Editing a nanobody against a Pisolithus DRBM domain-containing protein

The target was a DRBM domain-containing protein from the fungus Pisolithus, and the sequence used may represent a single domain of it.

Target sequence: MSRVDPIVALNNYLQSIGQLTALSWKDSRSGSPHSPVWSSVCKIYGREYGTGTGAQKHIARGNAAAQTLEALRNEAGGG

The binder was a 124-residue nanobody (VHH).

Starting sequence: QVQLQESGGGLVQAGGSLRLSCAASGRTSSIVEVGWFRQAPGKEREFVAAINWRDGITYDADSVKGRFAISRDNAKNTVYLQMNSLKPEDTAVYYCAAAARSRDSGGGGYALYWGQGTQVTVSS

The predicted pose of the binder on its target:
Amino acid sequence: MSRVDPIVALNNYLQSIGQLTALSWKDSRSGSPHSPVWSSVCKIYGREYGTGTGAQKHIARGNAAAQTLEALRNEAGGG
Amino acid sequence: QVQLQESGGGLVQAGGSLRLSCAASGRTSSIVEVGWFRQAPGKEREFVAAINWRDGITYDADSVKGRFAISRDNAKNTVYLQMNSLKPEDTAVYYCAAAARSRDSGGGGYALYWGQGTQVTVSS
Repeated sequence: MSRVDPIVALNNYLQSIGQLTALSWKDSRSGSPHSPVWSSVCKIYGREYGTGTGAQKHIARGNAAAQTLEALRNEAGGG
Repeated sequence: QVQLQESGGGLVQAGGSLRLSCAASGRTSSIVEVGWFRQAPGKEREFVAAINWRDGITYDADSVKGRFAISRDNAKNTVYLQMNSLKPEDTAVYYCAAAARSRDSGGGGYALYWGQGTQVTVSS
């Protein structure tokens, strides 16, 4: 990937506004042992901001983080 | 650089109340936010509440909104979590965490410092 990892980007954003305590996760796994499906929810101050799935947990979290960062930026720009 | 000590946990009946304390020491002037988290056995650590150290703006998880209130005492470098209308589902180890500026130049560095945790058990 030619861009910053979405989880790193989200952490950098939260650090820039002094809100590192905001971030938390809920992960789950389903599917067969041969074809697991990870689902991750990214939460900001306990509220669900983004969700993602993937064959590995870091992929699911990355997808959730990307959605979360987009939502946070939209809130900041919507003033 | 920042040390945190939780206290006030214990056993309480459902519907009861507890107040947790998080005492900060060390480089407390570098703290920018303090939060409470909890972890029940077999579950991921979850966010409970946070307070901005300077302006006092608070954030609450939906699961505790209206029941828990975070506050601070600037004179004692202490943050409190008032827990009312407790439910068995609130049973967990509660941790406080402080986000603080690191000593590094450049101003972009924050670190999280964690307490050791205090057990809260809510019986039905």

Both chains are numbered sequentially, without an antibody numbering scheme. The site on the target centred on Q15 to A22, a largely helical stretch with a turn at G18, and on the loop bearing Y45, with K26, D27, R47 and R61 nearby. All structures and binding effects described here are model predictions rather than experimental findings. Each round edited the best design so far, termed the template, and was compared with it.

1. The first edit, G35I, replaced a CDR1 glycine that lay in slight contact with target T21. The predicted affinity conferred by G35I trailed that of the template by a wide margin. The variant could not be placed on the target with confidence, perhaps because a branched side chain needed space that T21 or the binder's own neighbouring residues occupied.

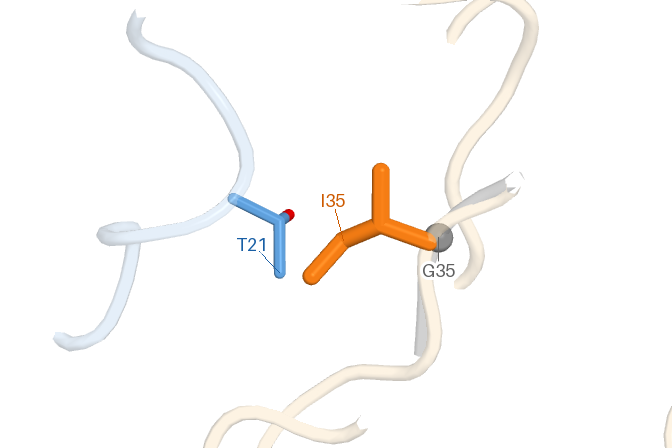
G35I beside target T21, overlaid on the template's pose, with the old side chain gray, the new one orange and target residues blue. Only one of the repeated predictions is pictured each time, with dashes for its possible hydrogen bonds; a bond that most other predictions lack is treated as absent in the text.

2. Y59G removed a CDR2 tyrosine that hydrogen-bonded to target Q19 and rested against target Y45. Judged against the template, the edit conferred greatly diminished predicted binding. No reliable complex emerged. Glycine offers neither a ring nor a hydroxyl, so this round could not distinguish which loss mattered.

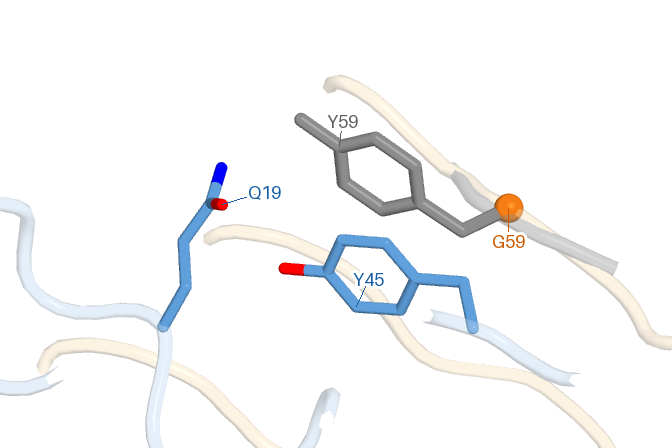
Y59G with target Q19 and Y45, overlaid on the template's pose.

3. S29F enlarged a CDR1 serine that had no persistent contact with the target. Its effect on predicted binding was favorable, and the variant became the template. The phenylalanine made no persistent contact either, so the interface did not explain the gain, although an influence on the shape of CDR1 was possible.

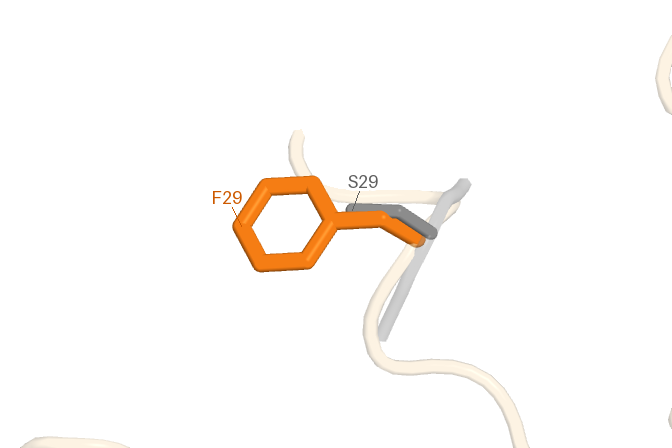
S29F, with no target residue close enough to be drawn.

4. E33T shortened a CDR1 glutamate that hydrogen-bonded to, and lay against, both T21 and Y45 of the target. In silico, the variant's affinity declined sharply relative to the template, and its binding orientation was uncertain. Threonine probably lacked the reach to link the two target hydroxyls, each a natural donor to a carboxylate.

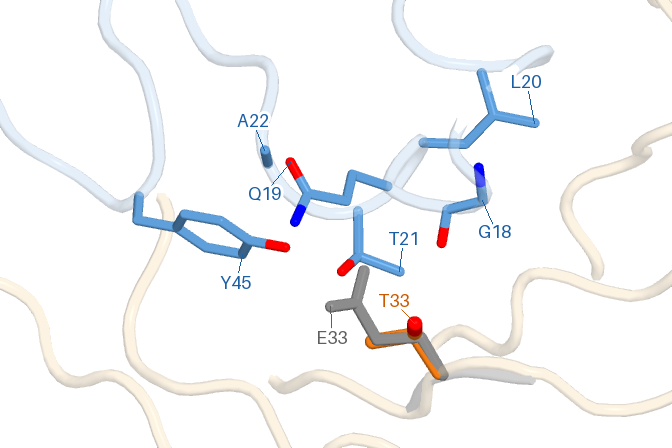
E33T amid target G18 to A22 and Y45, overlaid on the template's pose.

5. E33T was next paired with G109A, altering both the glutamate that linked target T21 and Y45 and a CDR3 glycine that grazed target Q15. The change seemed to hurt predicted binding severely, again leaving no dependable arrangement of the chains. Since E33T alone had done the same, there was no need to invoke G109A, which evidently offered no rescue.

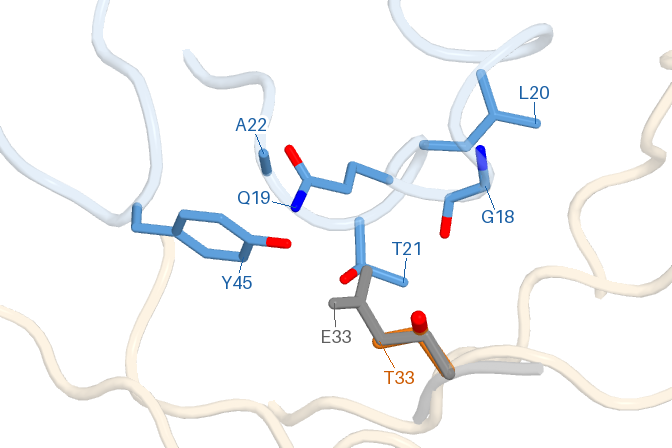
E33T amid target G18 to A22 and Y45, with the double variant overlaid on the template's pose.

6. R101S and L112A trimmed two CDR3 residues: an arginine without lasting target contact and a leucine that lightly touched target L20 and T21. With these edits, the computed affinity fell steeply, and the binder had no well-defined position. Loss of hydrophobic surface opposite L20 was a plausible cause, but the arginine might also have supported the loop.

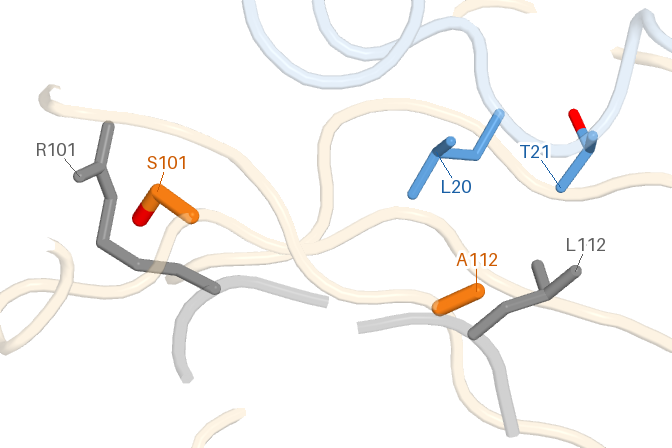
L112A and R101S, shown with target L20 and T21.

7. V32A reduced a CDR1 valine that sat against target G18, while A111P replaced a CDR3 alanine at the edge of target L20. The predicted affinity conferred by the pair far exceeded that of the template, and both edits were carried forward. A32 still met G18, and P111 took over packing against target Q15 from binder Y110. Binder L112 also settled against target T21, and binder E44 against target K26. Proline may have stiffened CDR3 in a suitable shape, or alanine allowed a closer approach; neither edit was tested alone.

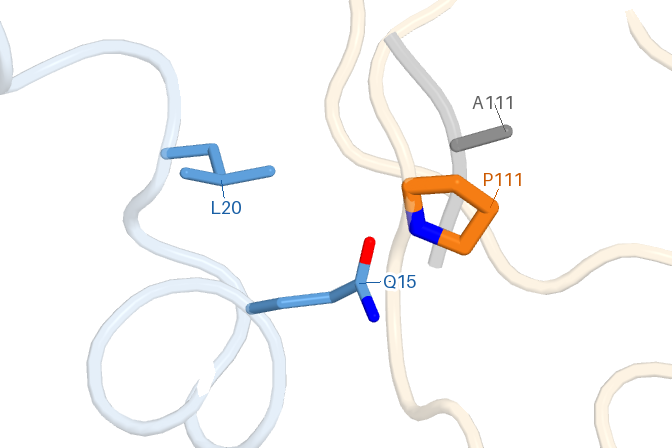
A111P with target Q15 and L20.

8. E33T was tried on the new template, where the glutamate still hydrogen-bonded to target T21 and Y45 and packed against the latter. Judged against that template, it conferred much weaker predicted binding. This time a complex could be examined: T33 hydrogen-bonded to target T21 and the G18 backbone and touched Q19, but had lost Y45. Packing of binder E44 on target K26, and of binder P111 on target Q15, also disappeared. Local hydrogen bonds apparently could not replace the link to Y45.

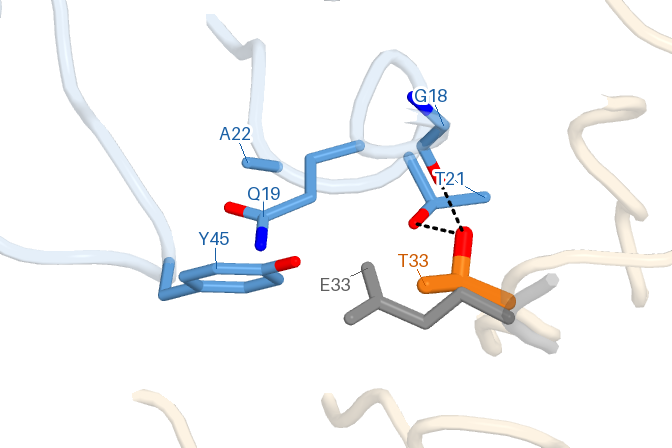
E33T with target G18, Q19, T21, A22 and Y45.

9. A97L and G108L placed leucines in CDR3, at an alanine that brushed target T21 and a glycine with no regular target contact. Their effect on modelled binding was strongly detrimental. Neither leucine found a steady partner, while binder F37 lost target T21, and binder E44 lost both target K26 and its hydrogen bond to the D27 backbone. The added bulk probably displaced the binder, though the responsible leucine could not be identified.

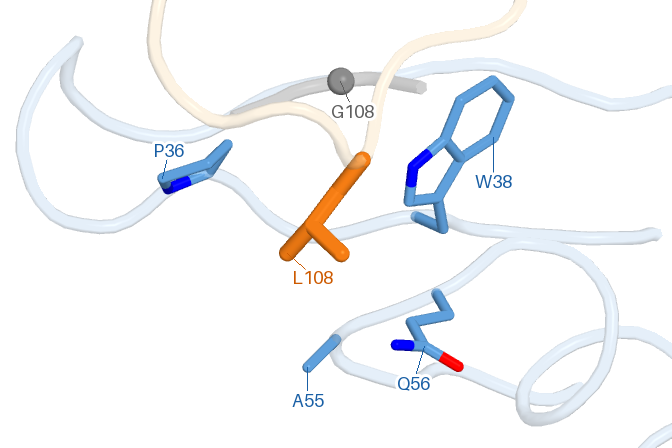
G108L near target P36, W38, A55 and Q56, with the template binder overlaid on the variant's pose.

10. G107S altered a CDR3 glycine that made no sustained target contact, and P111T replaced the proline resting on target Q15. In silico, the variant's affinity declined greatly relative to the template. S107 gained no partner, T111 only skimmed target Q15 and L20, and binder E44 no longer packed against target K26. This was consistent with a useful role for the proline ring, although the serine might also have disturbed the loop.

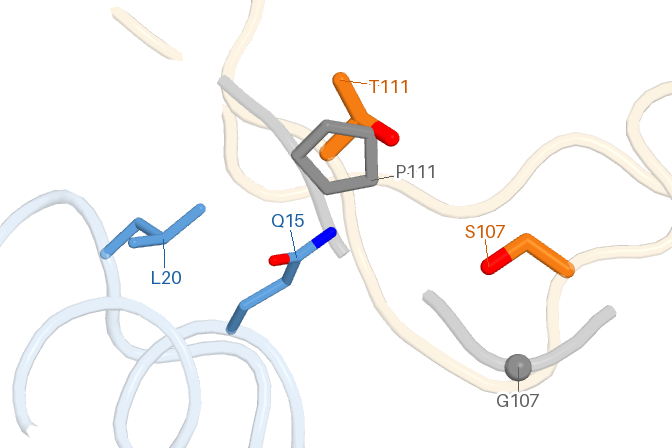
P111T and G107S, shown with target Q15 and L20.

11. Y59F removed the hydroxyl from the CDR2 tyrosine, which now only packed against target Y45, and G108N replaced a CDR3 glycine without steady target contact. The change seemed to do essentially nothing to predicted binding, and was not retained. F59 kept the contact with Y45, and N108 engaged nothing. Binder Y110 gained target I17, while binder A32 lost target G18. The ring at position 59 thus appeared to matter more than its hydroxyl.

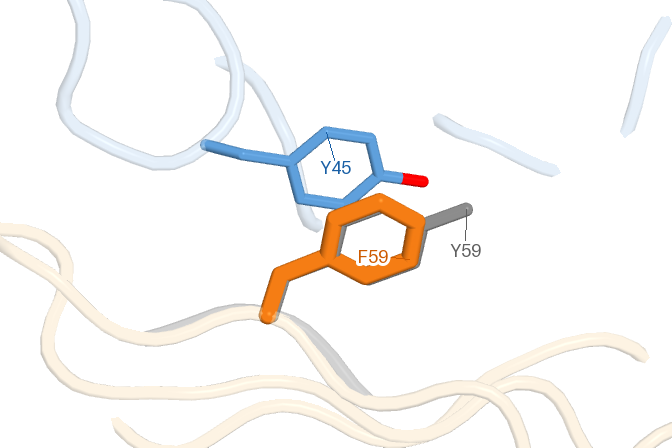
Y59F beside target Y45.

12. G109A added a methyl group to the CDR3 glycine bordering target Q15 and S16. With this edit, the computed affinity stayed about where it was, and the template was kept. A109 grazed only Q15, and binder P111 lost its packing against that residue. The position seemed to tolerate a small side chain, which supported attributing the loss in round 5 to E33T.

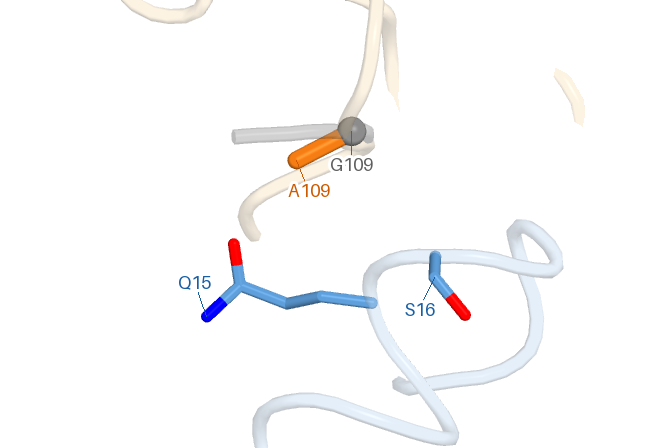
G109A with target Q15 and S16.

13. W53L replaced a CDR2 tryptophan that had no stable contact with the target. The predicted affinity conferred by W53L exceeded that of the template, and the edit was adopted. L53 likewise formed no stable contact, and binder A32 ceased to pack against target G18. These contacts did not account for the improvement, which may have arisen within the binder's own loops.

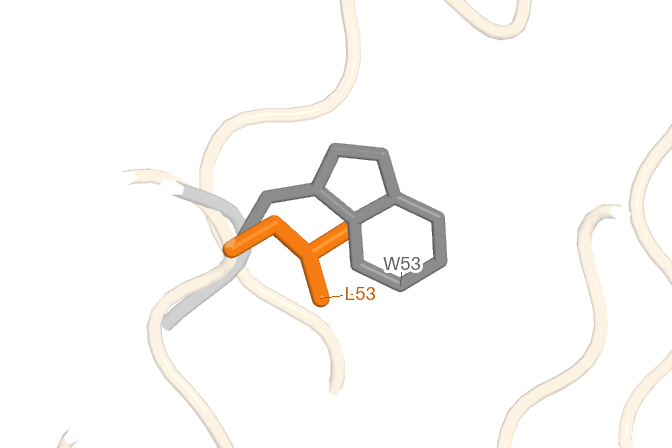
W53L, with no target residue near enough to appear.

14. Y59M and L112A exchanged the CDR2 ring lying against target Y45 and the CDR3 leucine lying against target L20 and T21. Judged against the template, the pair conferred greatly diminished predicted binding, with no trustworthy placement of the binder. Flexible methionine may have been a poor substitute for a flat ring, and alanine was probably too short to cover L20. Either loss could have sufficed.

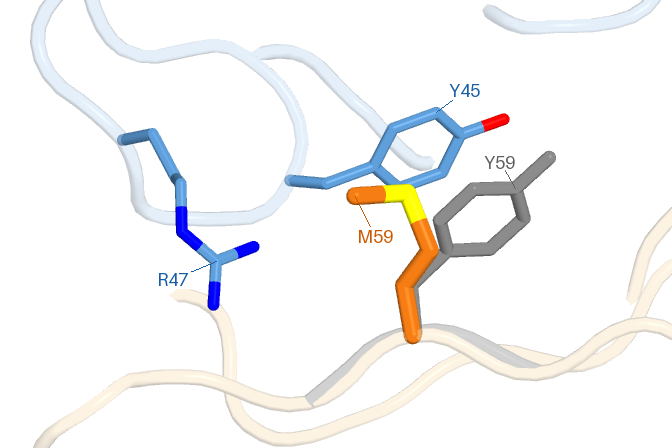
Y59M with target Y45 and R47, overlaid on the template's pose.

15. S105H changed a CDR3 serine that did not consistently touch the target. Its effect on predicted binding was about neutral, and it was not carried forward. The histidine also stayed clear of the target, suggesting that this part of the loop had room to spare but nothing to engage.

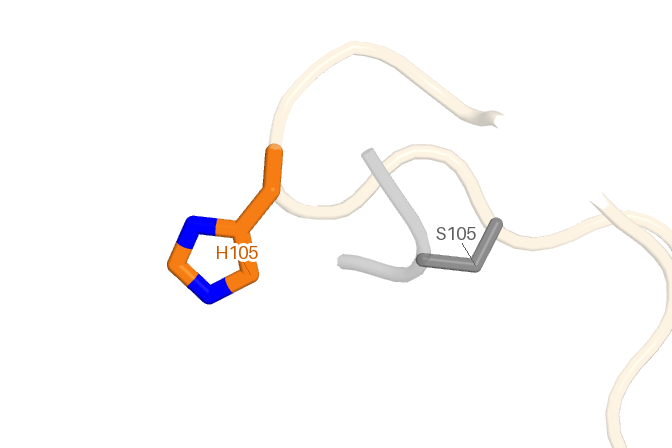
S105H, with the template binder overlaid on the variant's pose and no target residue close enough to be drawn.

16. Y59F was combined with L112H, modifying the tyrosine against target Y45 and the leucine against target L20 and T21. In silico, the variant's affinity dropped far below that of the template, and no convincing complex formed. Because Y59F had been tolerated in round 11, L112H was the likelier cause: a polar imidazole would be expected to suit the greasy L20 surface poorly.

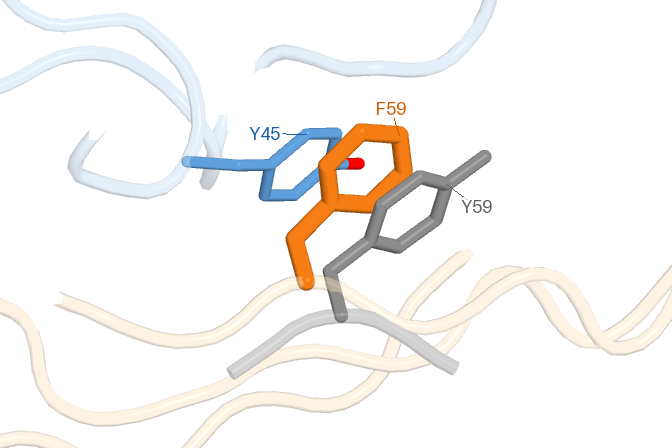
Y59F next to target Y45.

17. Y59L substituted an aliphatic side chain for the CDR2 ring packed against target Y45. The change seemed to hurt predicted binding badly, leaving the binder's position unresolved. Together with the glycine, methionine and phenylalanine variants, this suggested that hydrophobicity alone was insufficient and that Y45 favored an aromatic partner.

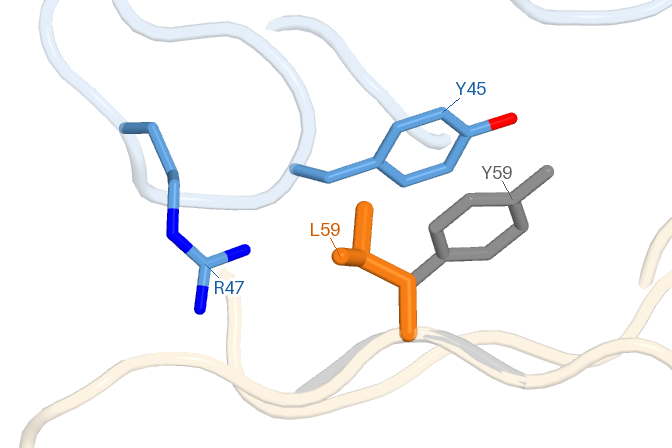
Y59L with target Y45 and R47, overlaid on the template's pose.

The best design overall was the template from round 13, carrying S29F, V32A, W53L and A111P. Its interface was modelled with confidence, and its predicted binding was far better than that of the starting design.

Final sequence: QVQLQESGGGLVQAGGSLRLSCAASGRTFSIAEVGWFRQAPGKEREFVAAINLRDGITYDADSVKGRFAISRDNAKNTVYLQMNSLKPEDTAVYYCAAAARSRDSGGGGYPLYWGQGTQVTVSS

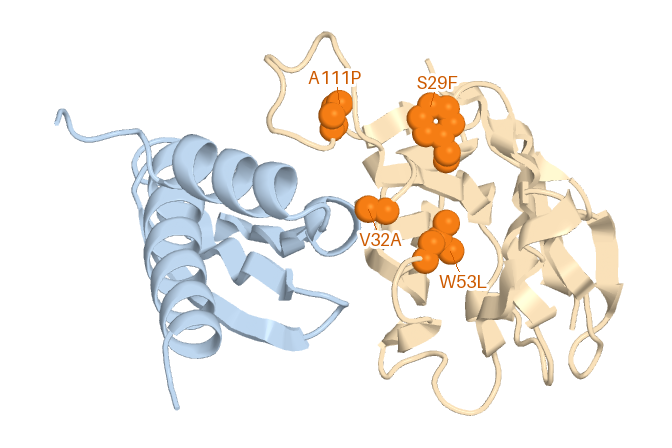
The final complex, with the target pale blue, the binder pale orange and side chains that differ from the start as orange spheres.

The predictions favored a binder that held target Y45 and the Q15 to T21 stretch together. Glutamate at binder position 33 linked T21 and Y45, while an aromatic residue at 59 packed against Y45 alongside binder F47 and A50. In CDR3, leucine at 112 covered target L20 and T21, and proline at 111 met Q15, although both were only ever edited in pairs. Binder Y110 added a backbone hydrogen bond to Q15 and, with A99, contacted target G18. In the framework, F37 touched target T21, and E44 and D62 formed salt bridges with target R61 and R47 respectively; these positions were never varied.

The predictions also favored F29 and L53, for reasons the contacts did not reveal, and A32 in company with P111. They argued against shortening E33, removing the ring at 59 or adding bulk at 35 beside target T21, and, less certainly, against a small or polar residue at 112 or leucines at 97 and 108 together.